Engineer: The target is the nucleotidyl transferase AbiEii toxin of a type IV toxin-antitoxin system from Bacteroidota.

Target sequence: MPTFNVEVVVPTRTIIEKVLLLHEEFSKPIENIRTDRLTRHFYDIDKIMDSEFGEQAIVDDDLFTNIVEQRQKVKPLRGIDYSNHKKGKLSILPPEVVFERWAEDYKTMQEHMIIGNSLSWNDLLNRLKEIENKFNKI

Starting minibinder: DEFFKELLKKVYKVVKEAAKLIEKKGASKKDKIKLELINIQFYDLMLDLLDEIAEVKEDSPEAKELREKQEEIAAKYKRRVRRLIKKVKKQ

Predicted complex (target, then binder):
């Protein structure tokens, strides 16, 4: 397992990986969707999208494909339909039945893990919908 | 997790100092995103370790080893943030 060292984090790869992680989570049966400690990923995606790396990630289809292939090889998840790991088919917002629990997790994350200003839950969701649309080319 | 929350308190001052310095100096978008990437790497590793800790018995040798990894990661994170502070101050 890699430890925290001084390696360079590639922002375009980071945002794509987080988008896919959320898509995978929300593709699970409703009863299996995790409702704790994942809202940090929404925050992280928003911050990277505010940079030049957001647009680079949106247009880099080769990187997207490479990451999907790597995720299938390294840690294939049973019950996940990888045919939906494509631009145009991503779903990265929480379904209605878990929505309130995700909102509560975000409040906890704001209190304990974010230093400084952060978007309201509604503004964050609007931002994530905008980002979802960009990856889905709407 | 109370251990993770206490660990965050230990790094809080240096991270807050970095954020204020970057804002005050009118730092480039590159410095702002660099701090965010350092934070992202830290939190990704810590949240993964919290998941591993949840899989093992509390107070076990395995849990102690995972908590030691959290402390090592927090120390490296503080050093990385301090290097960013020094770089921004020289601009």
């Amino acid at each position: 397992m890699p430890t925290f060292n001084v390696e360079v984090v590639v922002p375009t790869r980071t945002i794509i990986e987080k988008v896919l992680l959320l898509h995978e989570e929300f593709s699970k049966p409703i009863e299996n969707i995790r409702t704790d400690r994942l809202t940090r990923h929404f925050y992280d995606i928003d911050k990277i999208m505010d940079s030049e790396f957001g647009e680079q990630a949106i247009v880099d289809d080769d990187l997207f494909t490479n990451i999907v292939e790597q995720r299938q090889k390294v840690k294939p998840l049973r019950g996940i339909d990888y045919s939906n790991h494509k631009k145009g088919k991503l779903s990265i917002l929480p379904p209605e039945v878990v929505f309130e629990r995700w909102a509560e997790d975000y409040k906890t994350m704001q209190e304990h893990m974010i230093i400084g200003n952060s978007l309201s839950w509604n503004d964050l969701l609007n931002r994530l919908k905008e980002i979802e649309n960009k990856f889905n080319k709407i | 997790d109370e251990f993770f929350k206490e660990l965050l308190k230990k790094v809080y001052k240096v991270v807050k100092e970095a954020a204020k310095l970057i804002e005050k100096k009118g730092a480039s978008k590159k410095d702002k995103i660099k701090l965010e990437l350092i934070n992202i790497q830290f939190y990704d590793l810590m949240l993964d370790l919290l998941d591993e800790i949840a899989e093992v018995k509390e107070d076990s040798p395995e849990a102690k080893e995972l908590r030691e990894k959290q402390e090592e990661i927090a120390a490296k994170y503080k050093r990385r943030v301090r290097r960013l502070i020094k770089k921004v101050k020289k601009q």

Analyst: All structures and outcomes here are computed predictions, with no experiment to confirm them.

Engineer: The first variant is F4V+L8M+L47F. Binder Phe4 rests on target Met113, Leu8 grazes His112 and Met113, and Leu47 lies against Arg37, Arg40 and Met113. What happens?

Analyst: Predicted affinity is far lower, so the starting design remains the parent. Phe47 keeps the same partners, but Val4 and Met8 make no lasting contact. The binder shifts, and its Tyr12 and Val15 leave target Ile115. Looser packing along the first helix may be responsible, though no replacement is isolated.

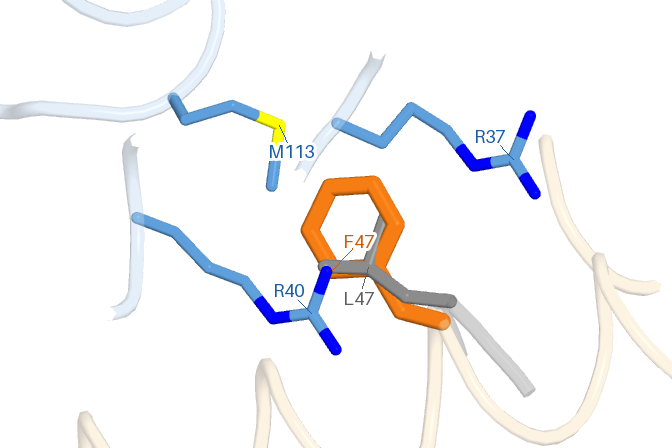
L47F beside target Arg37, Arg40 and Met113, with the old side chain gray, the new one orange and target residues blue. Here and below, any dashes link polar atoms that lie close in one sampled model; a bond that most other predictions lack is treated as absent in the text.

Engineer: What about I40Q+Y43E? In the binder's second helix, Ile40 contacts target Asp44 and Ile48, while Tyr43 meets Arg40 and Met113, hydrogen bonding to the latter's backbone.

Analyst: It ranks lower. In a shifted pose, Gln40 bonds to the backbone of target Asp44 but loses Ile48, and Glu43 brings a negative charge near that same aspartate. Lost hydrophobic contact and repulsion are both plausible costs.

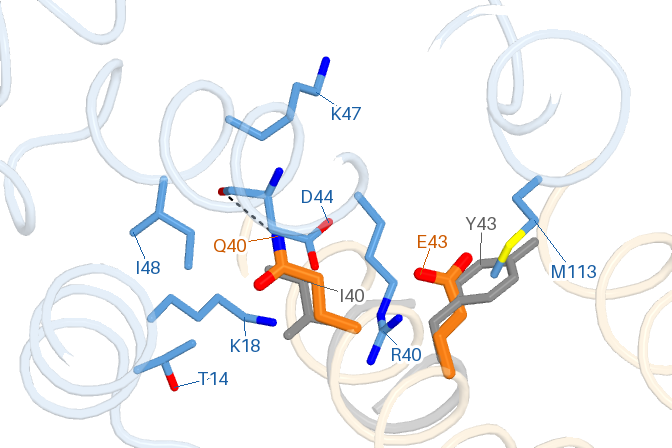
I40Q and Y43E with target Arg40, Asp44, Ile48 and Met113.

Engineer: And K5R+Q41D+E52D? Binder Lys5 touches target His112, Gln41 touches target Phe4, and Glu52 has no regular partner.

Analyst: The modelled interface deteriorates. None of the new residues holds a target contact, the binder moves, and its Tyr43 loses the bond to Met113. These losses probably contribute, but their shares are unknown.

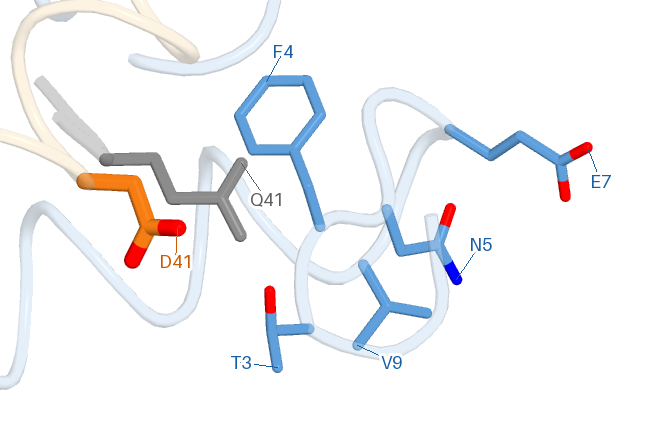
Q41D with target Phe4, Asn5, Glu7 and Val9.

Engineer: How does L47Y+K76A fare? Binder Leu47 sits against target Arg37, Arg40 and Met113, and Lys76, in the third helix, brushes target Phe4.

Analyst: It is far inferior by the score. The binder cannot be placed reliably, so there are no contacts to explain the drop or assign it to either replacement.

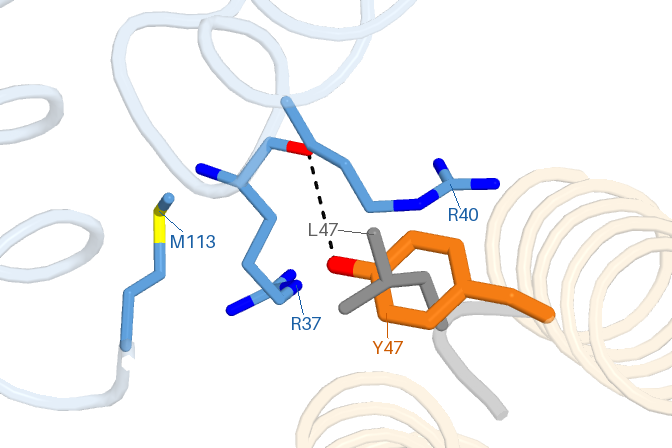
L47Y with target Arg37, Arg40 and Met113.

Engineer: What about L47Y+A54E? Binder Leu47 has those same partners, and Ala54, further along the second helix, has none.

Analyst: Predicted affinity is higher, and this becomes the parent. Tyr47 lies against target Arg37 and Arg40, and Glu54 forms a salt bridge with Arg37. Binder Tyr12 gains a bond to the Ile114 backbone, while binder Tyr43 loses its bond to Met113. The added acid plausibly suits this basic patch. Tyrosine also appears in the previous variant, so its presence alone does not ensure a gain.

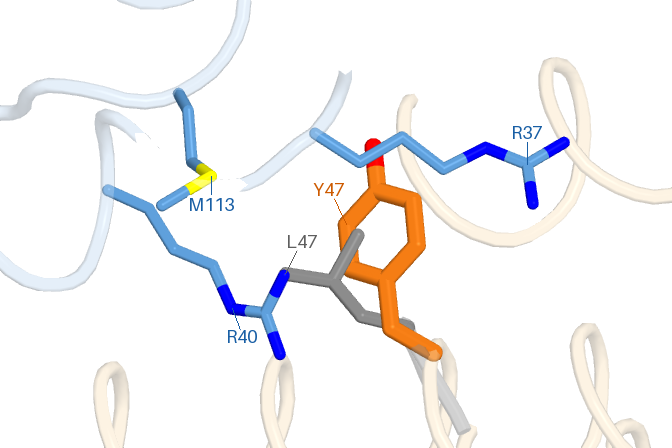
L47Y beside target Arg37, Arg40 and Met113.

Engineer: Next is N39D+D44Q+R80L. Binder Asn39 skims target Met113 and Ile115, and Arg80 has no steady partner. Binder Asp44 now bridges target Lys18 and Arg40, close to the target's own Asp44.

Analyst: This ranks far lower. Gln44 hydrogen bonds to Lys18 but forms neither salt bridge, and the pose changes. Asp39 pairs with Arg40, apparently without compensating. Losing the charge at 44 is one likely cause.

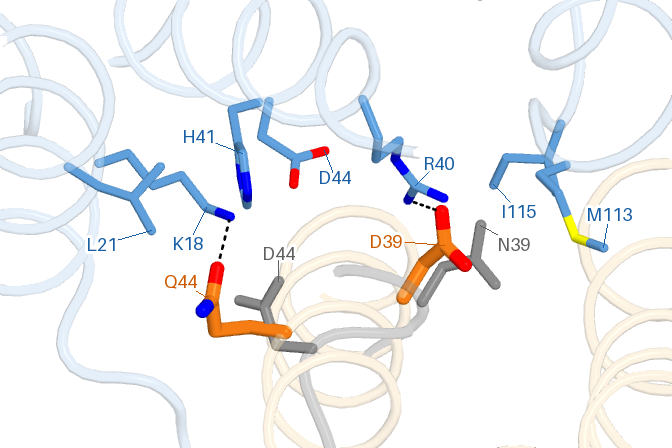
D44Q and N39D with target Lys18, Arg40, Asp44 and Met113.

Engineer: And K16L+A19L+D44N? Binder Lys16 and Ala19 lightly touch target Ile114 and Ile115 respectively, and binder Asp44 holds its salt bridges.

Analyst: It is predicted to destabilize the complex greatly. In a shifted pose, Leu16 has no lasting contact and Leu19 meets Ile115. Asn44 hydrogen bonds to target Lys18, Arg40 and Asp44, suggesting that a neutral amide of similar size cannot stand in for the carboxylate.

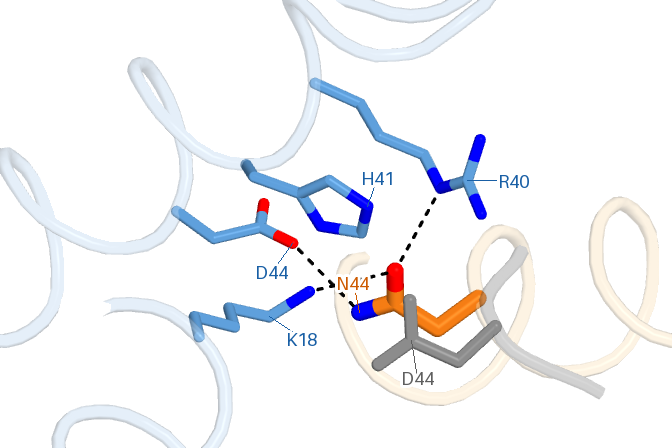
D44N with target Lys18, Arg40, His41 and Asp44.

Engineer: What does I38V+D44L+R80K do? Of these binder residues, only Asp44 steadily engages the target, at Lys18 and Arg40.

Analyst: Predicted affinity is much lower, and no dependable placement emerges. Leucine cannot pair with those positive charges, which may matter, but that is an inference from chemistry alone.

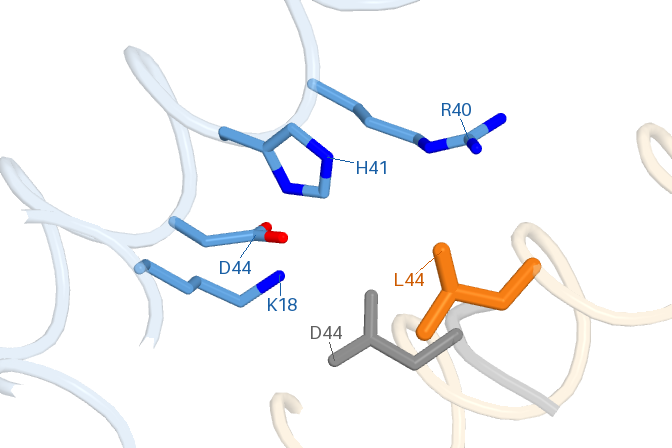
D44L with target Lys18, Arg40, His41 and Asp44.

Engineer: Consider Y12F+I38V+Y77F. Binder Tyr12 contacts target His112, Met113 and Ile115 and bonds to the Ile114 backbone. Ile38 and Tyr77 lack regular partners.

Analyst: The rank is about the same, and the parent stays. Phe12 loses the hydrogen bond but lies along target His112 through Ile115, and binder Ala19 settles against Ile115. The hydroxyl seems dispensable when the ring's packing remains.

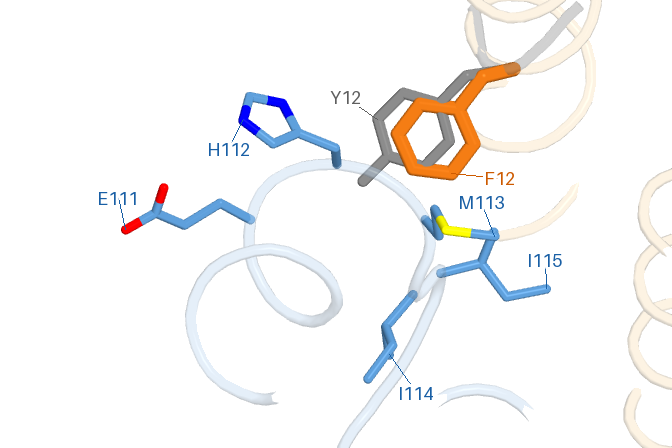
Y12F with target Glu111 through Ile115.

Engineer: And Y12R+K34E+E68A? Binder Tyr12 starts on that same stretch, while Lys34 and Glu68 make no sustained contact.

Analyst: Predicted affinity hardly changes, so the variant is not kept. Arg12 retains the bond to target Ile114 and the contact with Ile115, although binder Leu35 and Glu36 leave Ile115. Arginine's long chain and hydrogen bond donors may cover much of tyrosine's role.

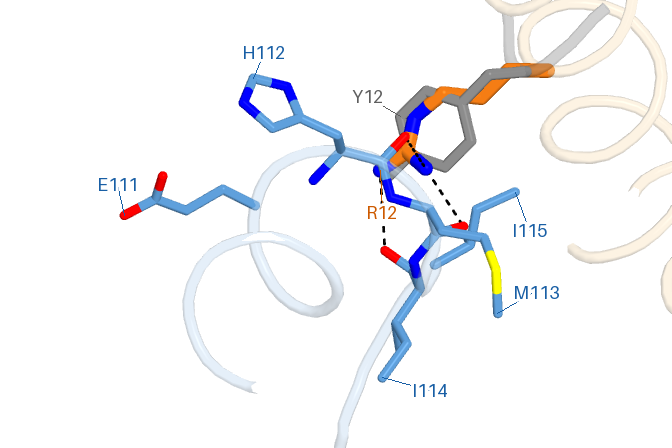
Y12R with target Glu111 through Ile115.

Engineer: How about N39H+Y43F? Binder Asn39 grazes target Met113 and Ile115, and binder Tyr43 rests on Met113.

Analyst: The pair is inferior by the score. His39 bonds to the Met113 backbone and Phe43 keeps its packing, so the local contacts do not explain it. Losses nearby might: binder Leu35 and Glu36 leave Ile115, and Glu36 loses a hydrogen bond to target Tyr43. Yet the previous variant tolerates those same losses.

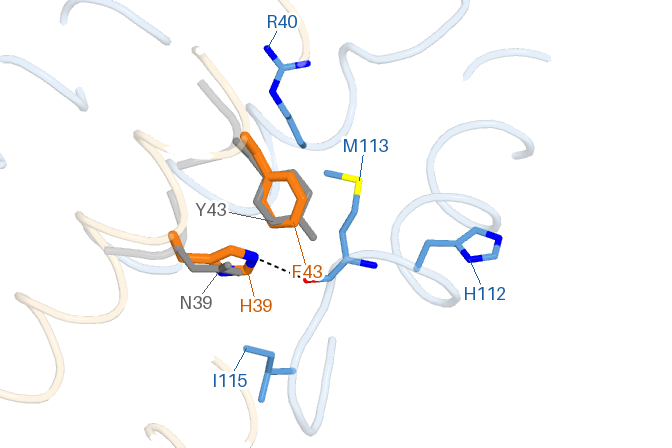
Y43F and N39H with target Arg40, His112, Met113 and Ile115.

Engineer: What comes of V15L+I33F+E72K? Binder Val15 touches target Ile115, Ile33 touches Ser51, and Glu72 has no lasting contact.

Analyst: The modelled interface improves, making this the parent. Phe33 spreads across target Pro11, Ile48, Ser51 and Phe53, Leu15 stays on Ile115, and Lys72 remains unengaged. Binder Ala19 also meets Ile115, and Asn39 bonds to the Met113 backbone. The ring probably fills a mostly hydrophobic patch more fully, though Leu15 may share the credit.

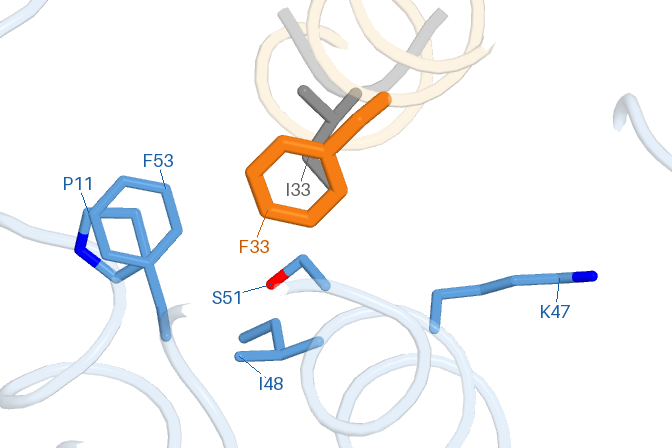
I33F with target Pro11, Ile48, Ser51 and Phe53.

Engineer: Then D44E+R80I? Binder Asp44 pairs with target Lys18 and Arg40, and Arg80 just reaches Asn5.

Analyst: It ranks far lower. Glu44 keeps only the Lys18 bridge, and Ile80 meets target Phe4. The binder shifts, losing the bonds from Tyr12 and Asn39 to the target backbone. Length may matter as well as charge at 44, although Ile80 could also drive the movement.

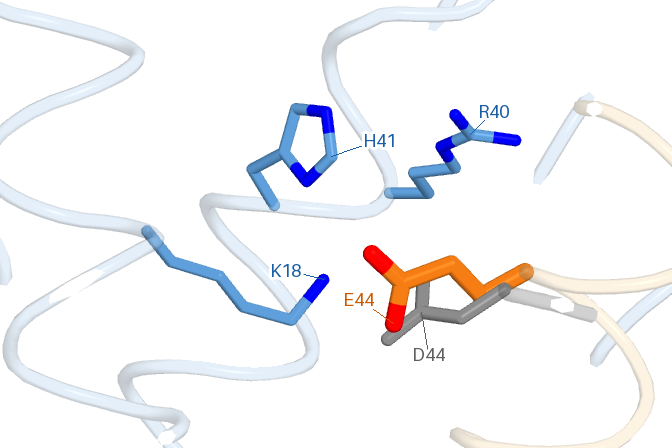
D44E with target Lys18, Arg40 and His41.

Engineer: What about A19L+L37M+N39H? Binder Ala19 contacts target Ile115, Leu37 contacts Pro11, and Asn39 touches Ile115 while bonding to the Met113 backbone.

Analyst: This is predicted to stabilize the complex and becomes the parent. Met37 reaches target Pro11, Thr14 and Ile48, though binder Phe33 gives up Ile48. His39 keeps asparagine's contacts and adds packing against Met113, while Leu19 sits on Ile115. Fuller coverage of both patches may explain the gain. Leu19 and His39 each appear in an earlier, lower-ranked variant, so context seems to matter.

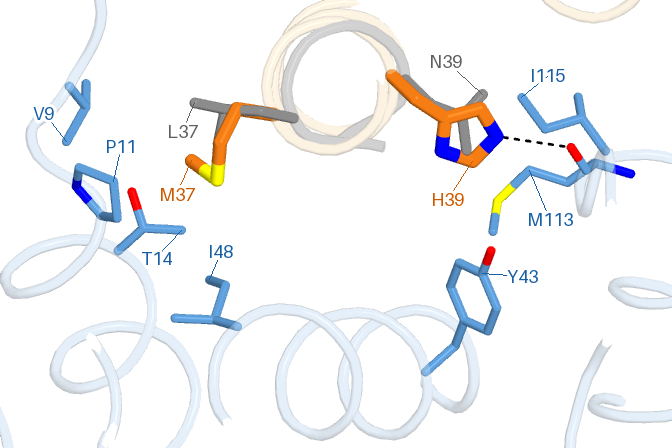
N39H and L37M with target Pro11, Thr14, Ile48, Met113 and Ile115.

Engineer: And E36L+Y43F? Binder Glu36 now only brushes target Lys47, and binder Tyr43 lies against Met113.

Analyst: It is level with the parent by the score and is not carried forward. Leu36 rests against Lys47 and Phe43 keeps Met113, suggesting that neither the acid nor the hydroxyl is essential here.

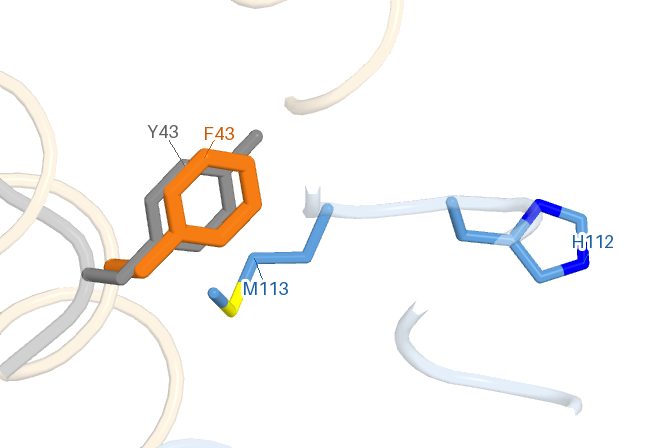
Y43F with target His112 and Met113.

Engineer: How does Y43M+D44Y compare? Binder Tyr43 touches target Met113, and binder Asp44 bridges Lys18 and Arg40.

Analyst: The modelled interface deteriorates sharply. Met43 still meets Met113, but Tyr44 finds no stable partner. The lost salt bridges are the likeliest cause, consistent with the other replacements at 44.

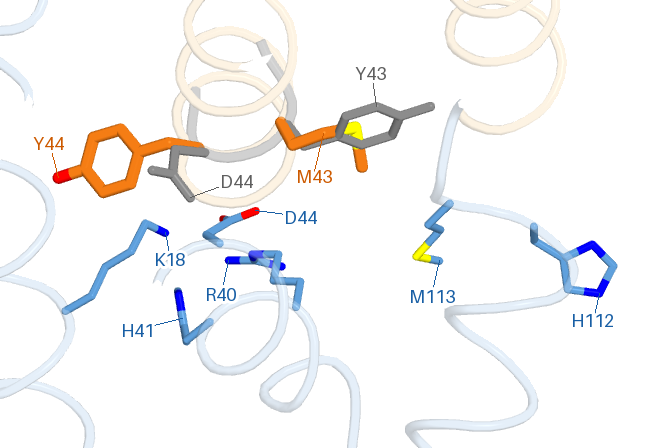
D44Y and Y43M with target Lys18, Arg40, Asp44 and Met113.

Engineer: What of Y12R+E36L+K69Q? Binder Tyr12 lies along target His112 through Ile115, Glu36 skims Lys47, and Lys69 is unengaged.

Analyst: Predicted affinity is lower. Leu36 contacts Lys47, but the pose changes, Arg12 has no steady partner, and binder Leu15, Lys16 and Leu19 all leave Ile115. Displacement of the first helix probably accounts for it. Y12R and E36L each occur in a neutral variant, so neither is clearly to blame alone.

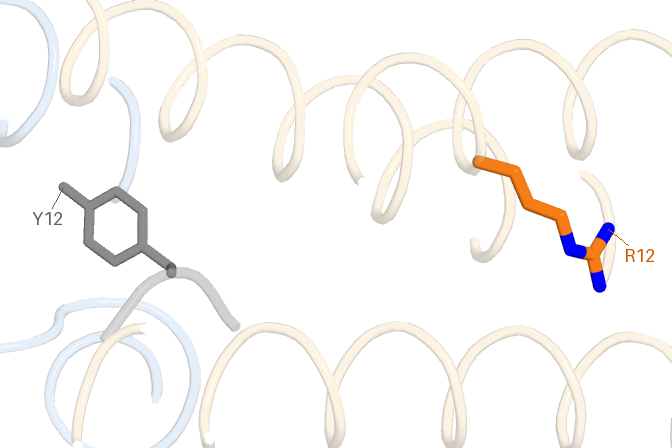
Y12R with the old binder laid onto the new pose and no target residue close enough to draw.

Engineer: And Y12R+K57P+Y77N? Binder Tyr12 has those same contacts, while Lys57, in a loop, and Tyr77 have none that persist.

Analyst: The rank is essentially unchanged, and the parent stays. Arg12 bonds to the backbones of target His112, Met113 and Ile114 and lies against His112 and Ile115. Binder Lys76 gains a salt bridge with target Glu7. Arginine appears acceptable at 12 when it stays engaged.

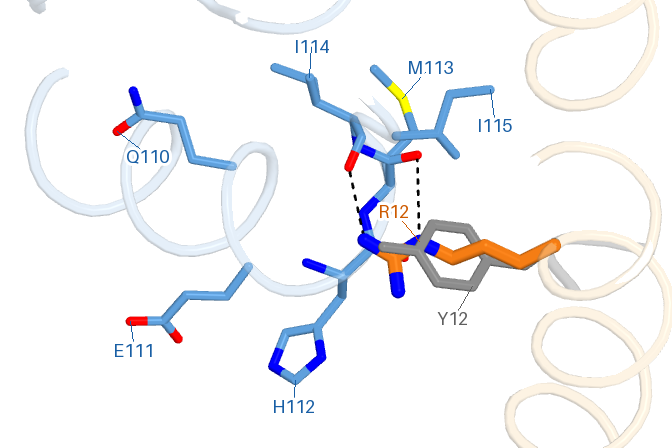
Y12R with target Gln110 through Ile115.

Engineer: Which design is best overall?

Analyst: The one carrying L47Y+A54E, V15L+I33F+E72K and A19L+L37M+N39H. It ranks far higher than the start, and its interface is predicted with confidence.

Its sequence: DEFFKELLKKVYKVLKEALKLIEKKGASKKDKFKLEMIHIQFYDLMYDLLDEIEEVKEDSPEAKELREKQEKIAAKYKRRVRRLIKKVKKQ

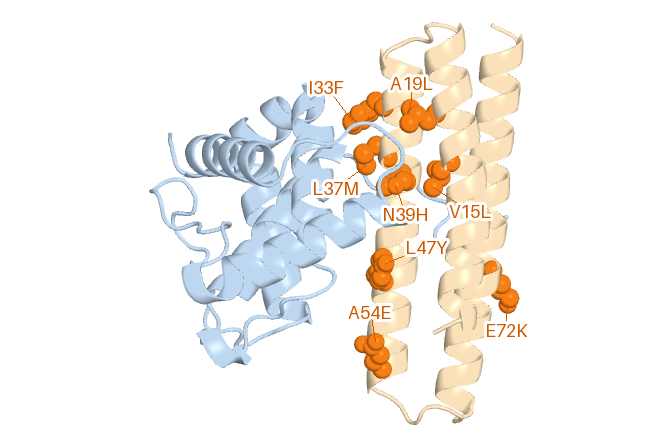
The whole final complex, with the target pale blue, the binder pale orange and side chains that differ from the start as orange spheres.

Engineer: What does this target want from a binder?

Analyst: The predictions favor acids facing its basic patch: binder Asp44 against target Lys18 and Arg40, Asp51 against Arg34 and Arg37, and Glu54 against Arg37, with binder Tyr47 and Leu50 packed alongside.

They also favor substantial hydrophobic side chains at binder positions 33, 37 and 40, where phenylalanine, methionine and isoleucine together cover target Pro11, Thr14, Ile48 and Phe53. Around target Met113 and Ile115, they favor leucines at binder 15 and 19, a ring at 43, and a hydrogen bond from 39 to the target backbone. Position 12 accepts tyrosine or phenylalanine, and arginine less reliably.

The predictions argue against pulling the first helix off Ile115, or combining a polar residue at 40 with an acid at 43. Above all, they favor keeping binder Asp44: although it is never replaced alone, every variant without it ranks far lower, even with glutamate in its place.